# Designing an antibody Fv against a Synechococcus glycosyl transferase

The target is a family 1 glycosyl transferase from Synechococcus sp. BS56D, possibly just one domain of it.

Target sequence: MKIFEYMLARKHIISAKTSSISEIGNEQHFFFYDIDSAESMDTALAASLLAIKKSDYTLPLKAYQHVTSSFTWDARVSRIVDLATQLY

Starting Fv, numbered sequentially along each chain: VH: QVQLLQSGAELVRPGASVTLSCKASGYTFTNYLMHWVKQTPVRGLDWIGAFSPLHEVSASNQKVKGRAILTADKSSSTAYMELRSLTSEDSAVYYCTRGPGPVLLSVWGTGTTVTVSS VL: DVLMTQTPLSLPVSLGGQASISCRSSQSLLDSNGNNSLEWYLQKPGQSPKLLIYKVSNRASGVPDRFSGSGSGTDFTLKISRVETEDLGVYYCFQDNIKGNTFGGGTKLEIK

The predicted pose of the binder on its target:
């Protein structure tokens, strides 16, 4: 589960907007793209590179806070987070 | 100069899997998507999907969802495509090509021929 | 998926003549900014494809001005004036605008 690994690492994230990802976060955490559109994926990549260049870590910080506050109280989610950090 | 060098020809059996590689040089690998395109004499060129080495995520043609797995190794600047559950319809030349910019697919790899024989 | 239909499939021309290749999409390629994400590629025999035209009418670096693209919405045209032997091969249109990324079926440019 690489999405949690990236959120915990405070990395800039782009993601396809799927039902499973929507259960984890939203536009405050990720730059979204359409799973079947290279142009939308390129737009998301460009946005993340611009944020990196400007040292704008608003989304990564919100993503980290979301995972650590909203998911650590659930034992099943805590196991997923622990497994992700051990495997990667 | 930007180059994309692809692995050599593959001969595989139906039902098997194959992994194709694409070695990039001459640019910052993590700043660009890597695209994959299939070519057959009958259908011409078909876009398969794209992968972001920086974010480790992909987009793909819905017709190949779940069968084409796109990955990359950032340390070697090499992109990979694994094709699973091969049929004769997967016999083709496969290209890697770099995007993006104001133009998509501006740099093309050398191509890898895959032959699926019964 | 957006279907891209190219005509003709084969186009014989005389050296020095003109060629015109049509590409029609099943849906409009116009985005909210009024741009069309329509490209043209040439694949010469034994070579990988190369980009000729992007965003309908912009020539890629090194492409001679005898290549011109036009069109909007669903109908697009690539024109080649004063055809040379180096122009021979298969031409593909490509859209990257709406769900899926699709090439046209190709047009083989060949000498009469």
């Amino acid at each position: 589960m690489k999405i949690f690994e990236y959120m915990l690492a405070r990395k800039h994230i782009i993601s396809a907007k799927t039902s499973s990802i929507s259960e984890i976060g939203n536009e405050q955490h990720f730059f979204f793209y359409d799973i079947d559109s290279a142009e939308s994926m390129d737009t998301a990549l460009a946005a993340s590179l611009l944020a990196i260049k400007k040292s704008d870590y608003t989304l990564p910080l919100k993503a980290y806070q979301h995972v650590t506050s909203s998911f650590t109280w659930d034992a099943r989610v805590s196991r997923i987070v622990d497994l992700a950090t051990q495997l990667y | 100069q930007v180059q994309l060098l692809q692995s050599g020809a593959e001969l595989v059996r139906p039902g098997a899997s194959v992994t194709l590689s694409c070695k990039a040089s001459g640019y910052t690998f993590t700043n660009y998507l890597m695209h994959w395109v299939k070519q057959t004499p009958v259908r011409g060129l078909d876009w398969i999907g794209a992968f972001s080495p920086l974010h480790e995520v992909s987009a793909s043609n819905q017709k190949v969802k779940g069968r084409a797995i796109l990955t990359a190794d950032k340390s070697s600047s090499t992109a990979y495509m694994e094709l699973r559950s091969l049929t004769s319809e997967d016999s083709a030349v496969y290209y890697c090509t770099r995007g993006p910019g104001p133009v998509l697919l501006s740099v093309w790899g050398t191509g890898t021929t895959v032959t699926v024989s019964s | 998926d957006v279907l891209m239909t190219q005509t003709p499939l084969s186009l014989p021309v005389s050296l020095g003549g003109q060629a015109s290749i049509s590409c029609r999409s099943s849906q409009s390629l116009l985005d909210s900014n009024g741009n069309n994400s329509l490209e043209w590629y040439l694949q010469k025999p034994g070579q990988s494809p190369k980009l000729l035209i992007y965003k309908v009418s912009n020539r890629a670096s090194g492409v001679p001005d005898r290549f011109s693209g036009s069109g909007s919405g669903t109908d697009f045209t690539l024109k080649i004036s004063r055809v040379e032997t180096e122009d021979l091969g298969v031409y593909y249109c490509f859209q990257d605008n709406i769900k899926g990324n699709t090439f046209g079926g190709g047009t083989k440019l060949e000498i009469k």

The structures and binding effects described here are a prediction model's estimates, presumably sensible but never measured.

## CDR-H2 and CDR-L3

What happens when VH Ser52 to Thr is combined with VH His55 to Gly, both in CDR-H2?

Prediction: Binding is expected to be much weaker, so the starting design remains the reference, the best design so far. There, VH His55 rests against target Ile13, Ile14 and Leu45 and hydrogen-bonds to Ser48, while VH Ser52 grazes target Met41 and Leu45. The variant cannot be placed reliably. Losing the histidine ring is a plausible cause, but threonine's extra methyl may also matter.

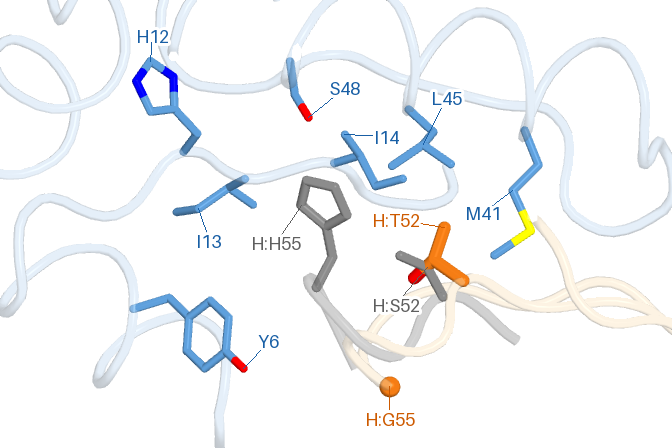
VH Ser52 to Thr and His55 to Gly, overlaid on the reference pose near target Ile14, Met41 and Ser48, with old side chains gray, new ones orange and target residues blue. Dashes in these pictures mark polar contacts in a single prediction; some don't hold up in repeat predictions, and the text doesn't count them.

How does VH Ala50 to Leu in CDR-H2 fare with VL Gly100 to Ala in CDR-L3?

Prediction: Modelled affinity is far lower, and no dependable complex emerges. In the reference, VH Ala50 just reaches target Met41, and VL Gly100 shares a backbone hydrogen bond with target Asp36. Leucine may be too bulky, though this pair cannot separate the two effects.

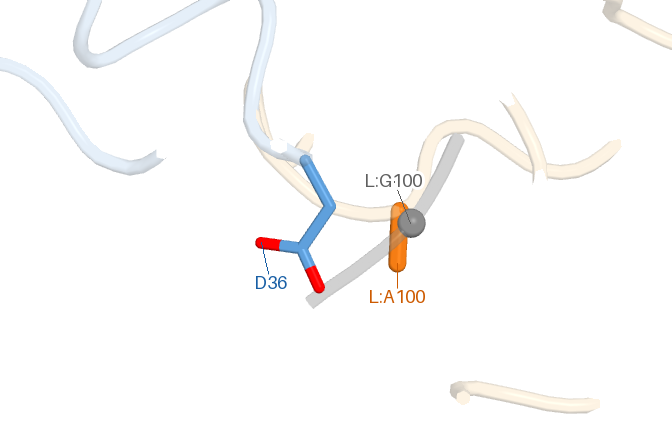
VL Gly100 to Ala, overlaid on the reference pose beside target Asp36.

What if VL Gly100 to Ala instead accompanies VH Leu54 to Ala in CDR-H2?

Prediction: The pair is predicted to be strongly deleterious, leaving the binding position uncertain. VH Leu54 ordinarily brushes target Tyr6, Leu49 and Ile52, so alanine may remove useful hydrophobic cover.

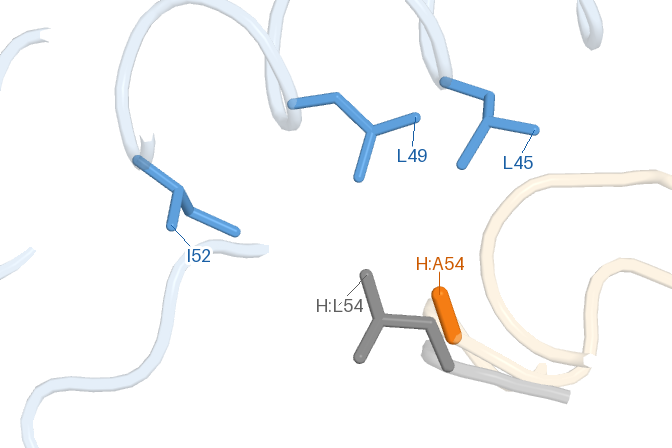
VH Leu54 to Ala, overlaid on the reference pose near target Leu45, Leu49 and Ile52.

What does VL Asp96 to Lys do in CDR-L3?

Prediction: It is predicted to strengthen binding, and this variant becomes the reference. The aspartate contacts target Ala38 and Glu39 and hydrogen-bonds to the Glu39 backbone, but brings two negative charges together. Lysine keeps only the packing against Glu39, so relief of repulsion probably outweighs the lost bond.

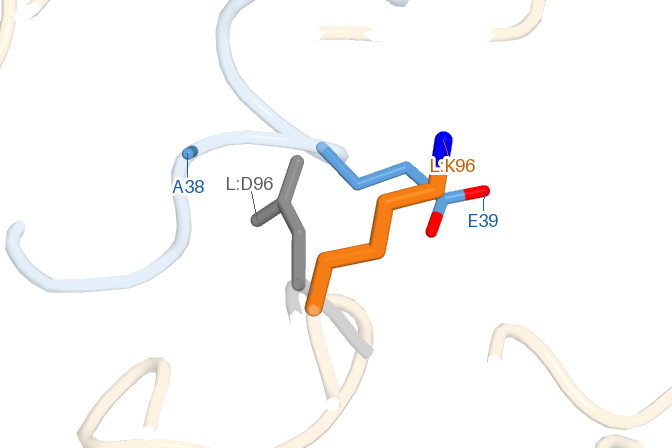
VL Asp96 to Lys beside target Ala38 and Glu39.

What follows from VH Ser58 to Asp in CDR-H2 plus VH Gly99 to Ser in CDR-H3?

Prediction: Computed affinity drops sharply, with no trustworthy placement. In the reference, VH Ser58 uses its backbone to hydrogen-bond to target Tyr33, and VH Gly99 makes no lasting contact. An added acid may suit this acidic surface poorly, or CDR-H3 may need glycine's flexibility.

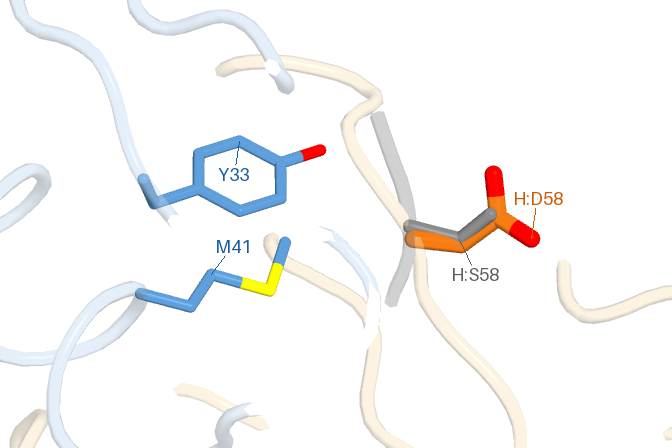
VH Ser58 to Asp, overlaid on the reference pose near target Tyr33 and Met41.

And VH Ser58 to His with VL Gly100 to Ala?

Prediction: Predicted affinity is higher, and both replacements enter the reference. VH His58 keeps the backbone bond to target Tyr33 and adds packing against Ile35. VL Ala100 restores the backbone bond to target Asp36, which had faded to a light touch. Either gain could be responsible.

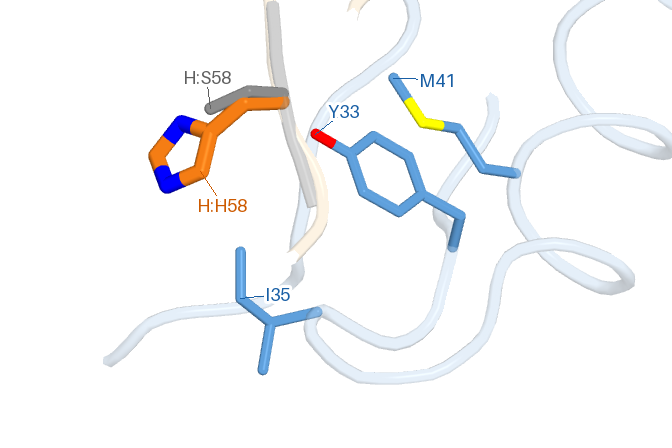
VH Ser58 to His with target Tyr33, Ile35 and Met41.

What is the effect of the reversal VL Ala100 to Gly alone?

Prediction: It is predicted to be neutral, and the reference keeps alanine. Both residues make the backbone bond to target Asp36, which needs no side chain. This points to VH His58 as the source of the preceding gain, and suggests that the VH replacements at 50 and 54 caused the losses in their pairs.

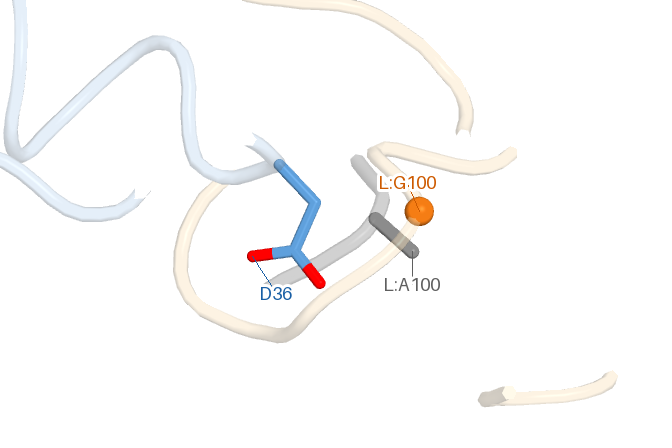
VL Ala100 to Gly beside target Asp36.

How does VH His58 to Asp fare with VL Leu30 to Val in CDR-L1?

Prediction: The pair is predicted to weaken binding. VH Asp58 retains the backbone bond to target Tyr33 but loses the packing on Ile35. Neither residue at VL 30 steadily contacts the target, so the aspartate is the likelier cause.

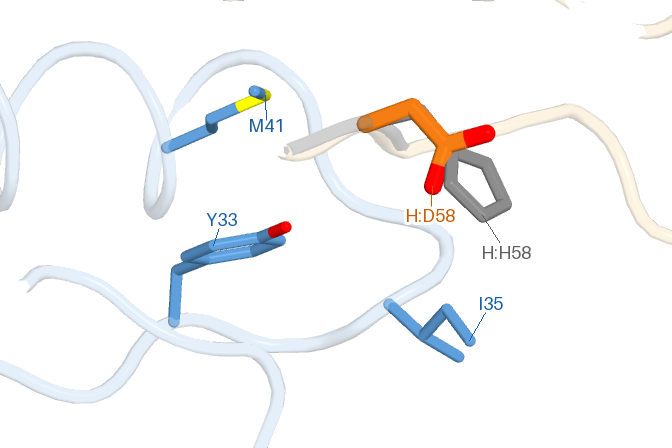
VH His58 to Asp with target Tyr33, Ile35 and Met41.

## Along the target helix from Ala38 to Ile52

What comes of VH Leu54 to Met together with VL Lys96 to Arg?

Prediction: Expected affinity is lower. VH Met54 trades leucine's light contacts for packing on target Leu49. VL Arg96 lies more firmly against target Glu39 than lysine does and forms a salt bridge with Asp42. Although VH His55 stops packing on target His12, the contacts do not readily explain the decline.

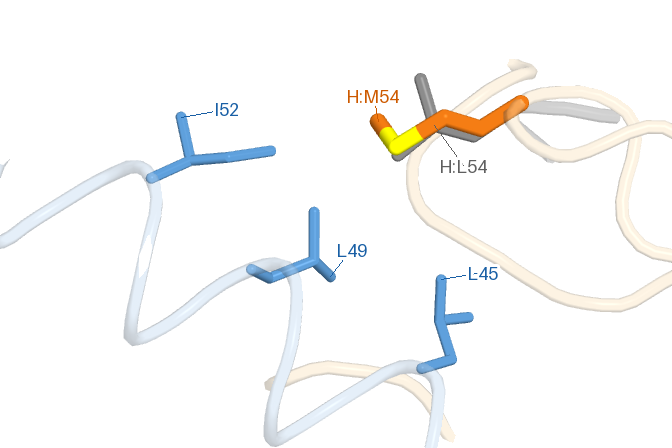
VH Leu54 to Met near target Leu45, Leu49 and Ile52.

What does VH His55 to Ala do by itself?

Prediction: It is predicted to weaken binding greatly. The histidine packs against target His12 and Ile14 and hydrogen-bonds to Ser48 and the His12 backbone. Alanine keeps only the Ile14 contact, which suggests that this site rewards a ring able to both pack and form hydrogen bonds.

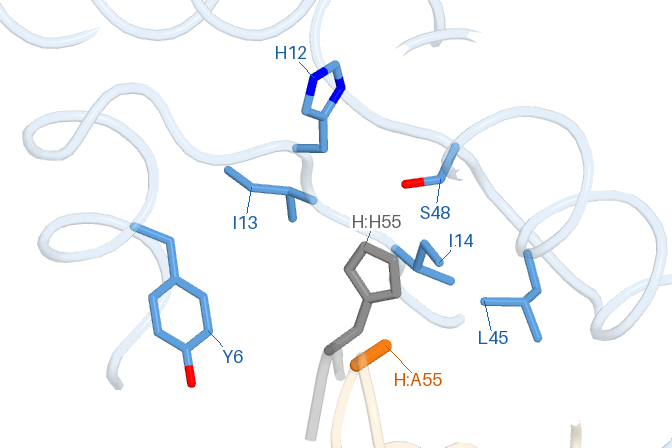
VH His55 to Ala among target His12, Ile14 and Ser48.

How about VH Ser52 to Gly?

Prediction: Modelled binding is far weaker, and the Fv finds no convincing position. Serine's faint contacts with target Ile14, Met41 and Leu45 hardly account for this. It may instead support the shape of CDR-H2, which glycine could loosen.

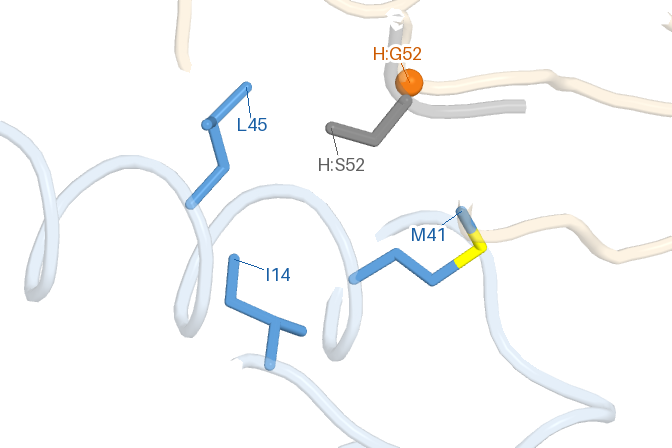
VH Ser52 to Gly, overlaid on the reference pose near target Ile14, Met41 and Leu45.

What happens with VL Ser37 to His in CDR-L1?

Prediction: Computed affinity is essentially unchanged, so serine stays. Histidine hydrogen-bonds to target Glu39, which serine only skims in the reference. The bond may merely repay the cost of displacing water.

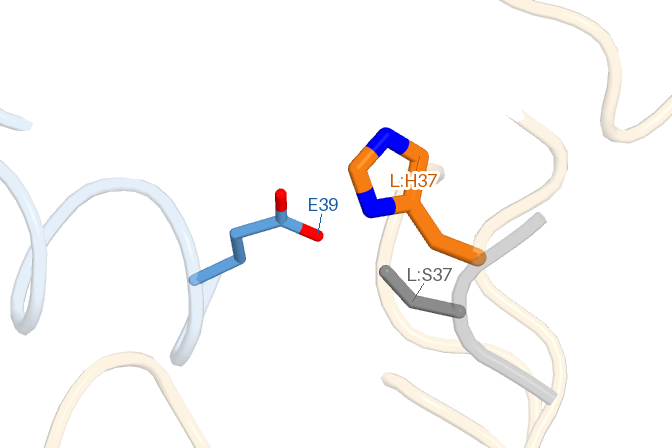
VL Ser37 to His beside target Glu39.

How does VH Leu54 to Phe compare with the reference?

Prediction: It is predicted to be deleterious. Phenylalanine settles against target Ile52, whereas leucine lightly spans Tyr6, Leu45, Leu49 and Ile52. Neighbouring VH His55 gains contact with target Ile13 but loses its packing and hydrogen bond with His12, so the larger ring may disturb the loop's fit.

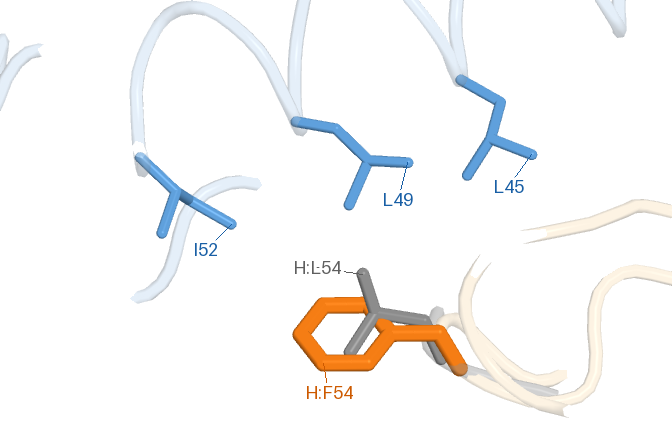
VH Leu54 to Phe near target Leu45, Leu49 and Ile52.

## Around target Tyr33 and Met41

What does VH Val57 to Ala do in CDR-H2?

Prediction: It is predicted to be beneficial and joins the reference. Alanine contacts target Ile14 and Tyr33 just as valine does. Elsewhere, VH His55 shifts from target His12 to Ile13, VH Pro100 meets target Asp42, and VH His58 leaves target Ile35. The smaller side chain may let the loop seat more comfortably, though no single contact explains the gain.

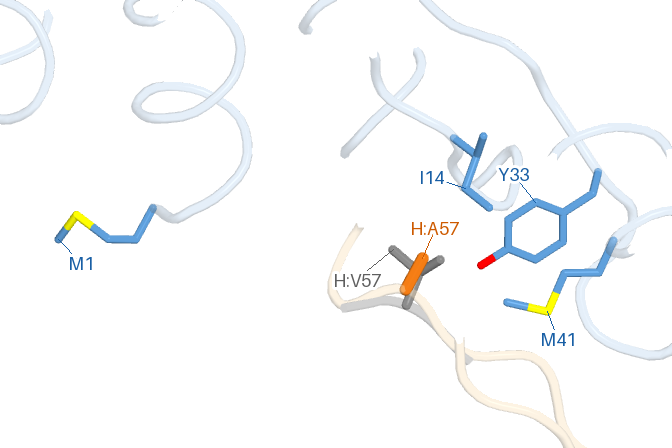
VH Val57 to Ala with target Ile14, Tyr33 and Met41.

What results from VH Ala59 to Thr in CDR-H2 plus VH Pro100 to Val in CDR-H3?

Prediction: Predicted affinity is much lower. VH Thr59 keeps alanine's contact with target Met41 and adds a hydrogen bond to the Asp36 backbone, while VH Val100 loses proline's contact with target Asp42. The backbone bond from VH Ser60 to target Ile35 also disappears, as does the packing of VH Ala57 on target Tyr33. Crowding at 59 and a less rigid CDR-H3 are both possible causes.

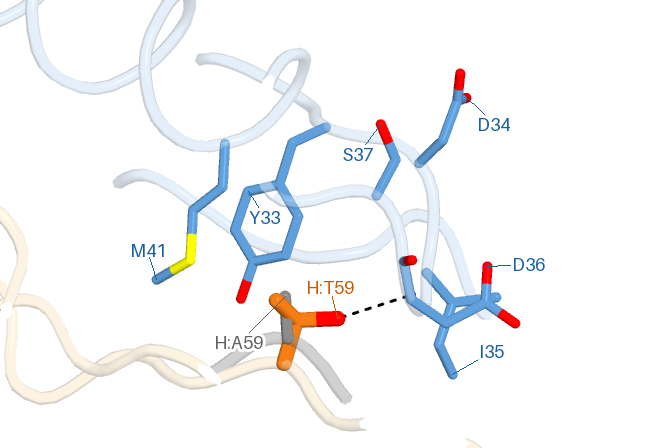
VH Ala59 to Thr near target Tyr33, Ile35, Asp36 and Met41.

And VH Ala59 to Tyr on its own?

Prediction: This is predicted to weaken binding severely, and no reliable arrangement is found. Alanine already sits against target Met41, so there is probably no room for an aromatic ring.

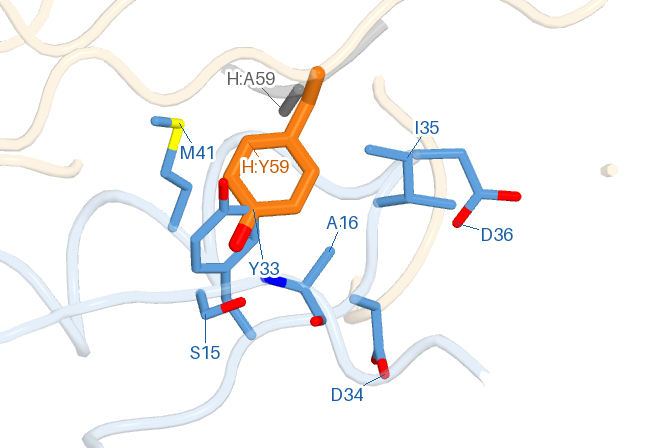
VH Ala59 to Tyr, overlaid on the reference pose near target Tyr33, Ile35 and Met41.

## The whole interface

The best design carries VH Val57 to Ala, VH Ser58 to His, VL Asp96 to Lys and the apparently neutral VL Gly100 to Ala. Its interface is modelled with confidence, and its predicted affinity is far higher than that of the starting Fv.

Final Fv: VH: QVQLLQSGAELVRPGASVTLSCKASGYTFTNYLMHWVKQTPVRGLDWIGAFSPLHEAHASNQKVKGRAILTADKSSSTAYMELRSLTSEDSAVYYCTRGPGPVLLSVWGTGTTVTVSS VL: DVLMTQTPLSLPVSLGGQASISCRSSQSLLDSNGNNSLEWYLQKPGQSPKLLIYKVSNRASGVPDRFSGSGSGTDFTLKISRVETEDLGVYYCFQKNIKANTFGGGTKLEIK

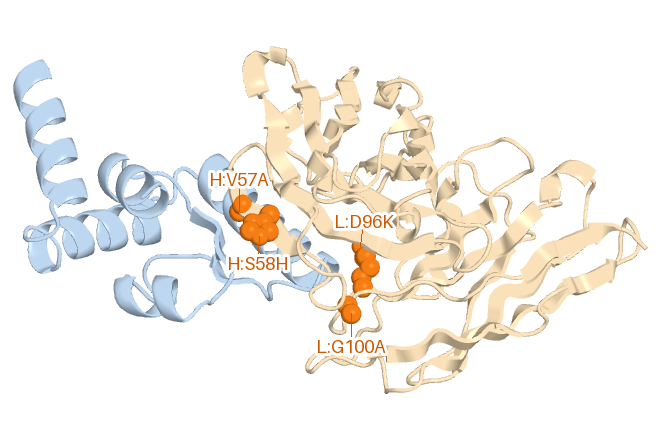
The final complex, with the target pale blue, the binder pale orange and side chains that differ from the start as orange spheres.

The predictions favor an interface built around CDR-H2. VH 55 is best as histidine, packing on target Ile13 and Ile14 and hydrogen-bonding to Ser48. Small alanines suit VH 57, against target Ile14 and Tyr33, and VH 59, against target Met41. Among the residues tried, serine is preferred at VH 52, leucine at VH 54 and histidine at VH 58. Facing target Glu39, VL 96 does better as lysine than as aspartate.

Backbone hydrogen bonds tie VH 58, VH 60 and VL 100 to target Tyr33, Ile35 and Asp36, respectively. VH Leu33 covers target Met41, Asp42 and Leu45, and VH Glu56 pairs with target Lys2 and Tyr6, though no variant tests either residue.

The predictions argue against bulk at VH 59 and probably VH 50, against stripping the side chains of VH 52 or 55, and against acids at VL 96 and probably VH 58. They favor close fit and compatible charge, while an extra hydrogen bond or salt bridge does not by itself promise a gain.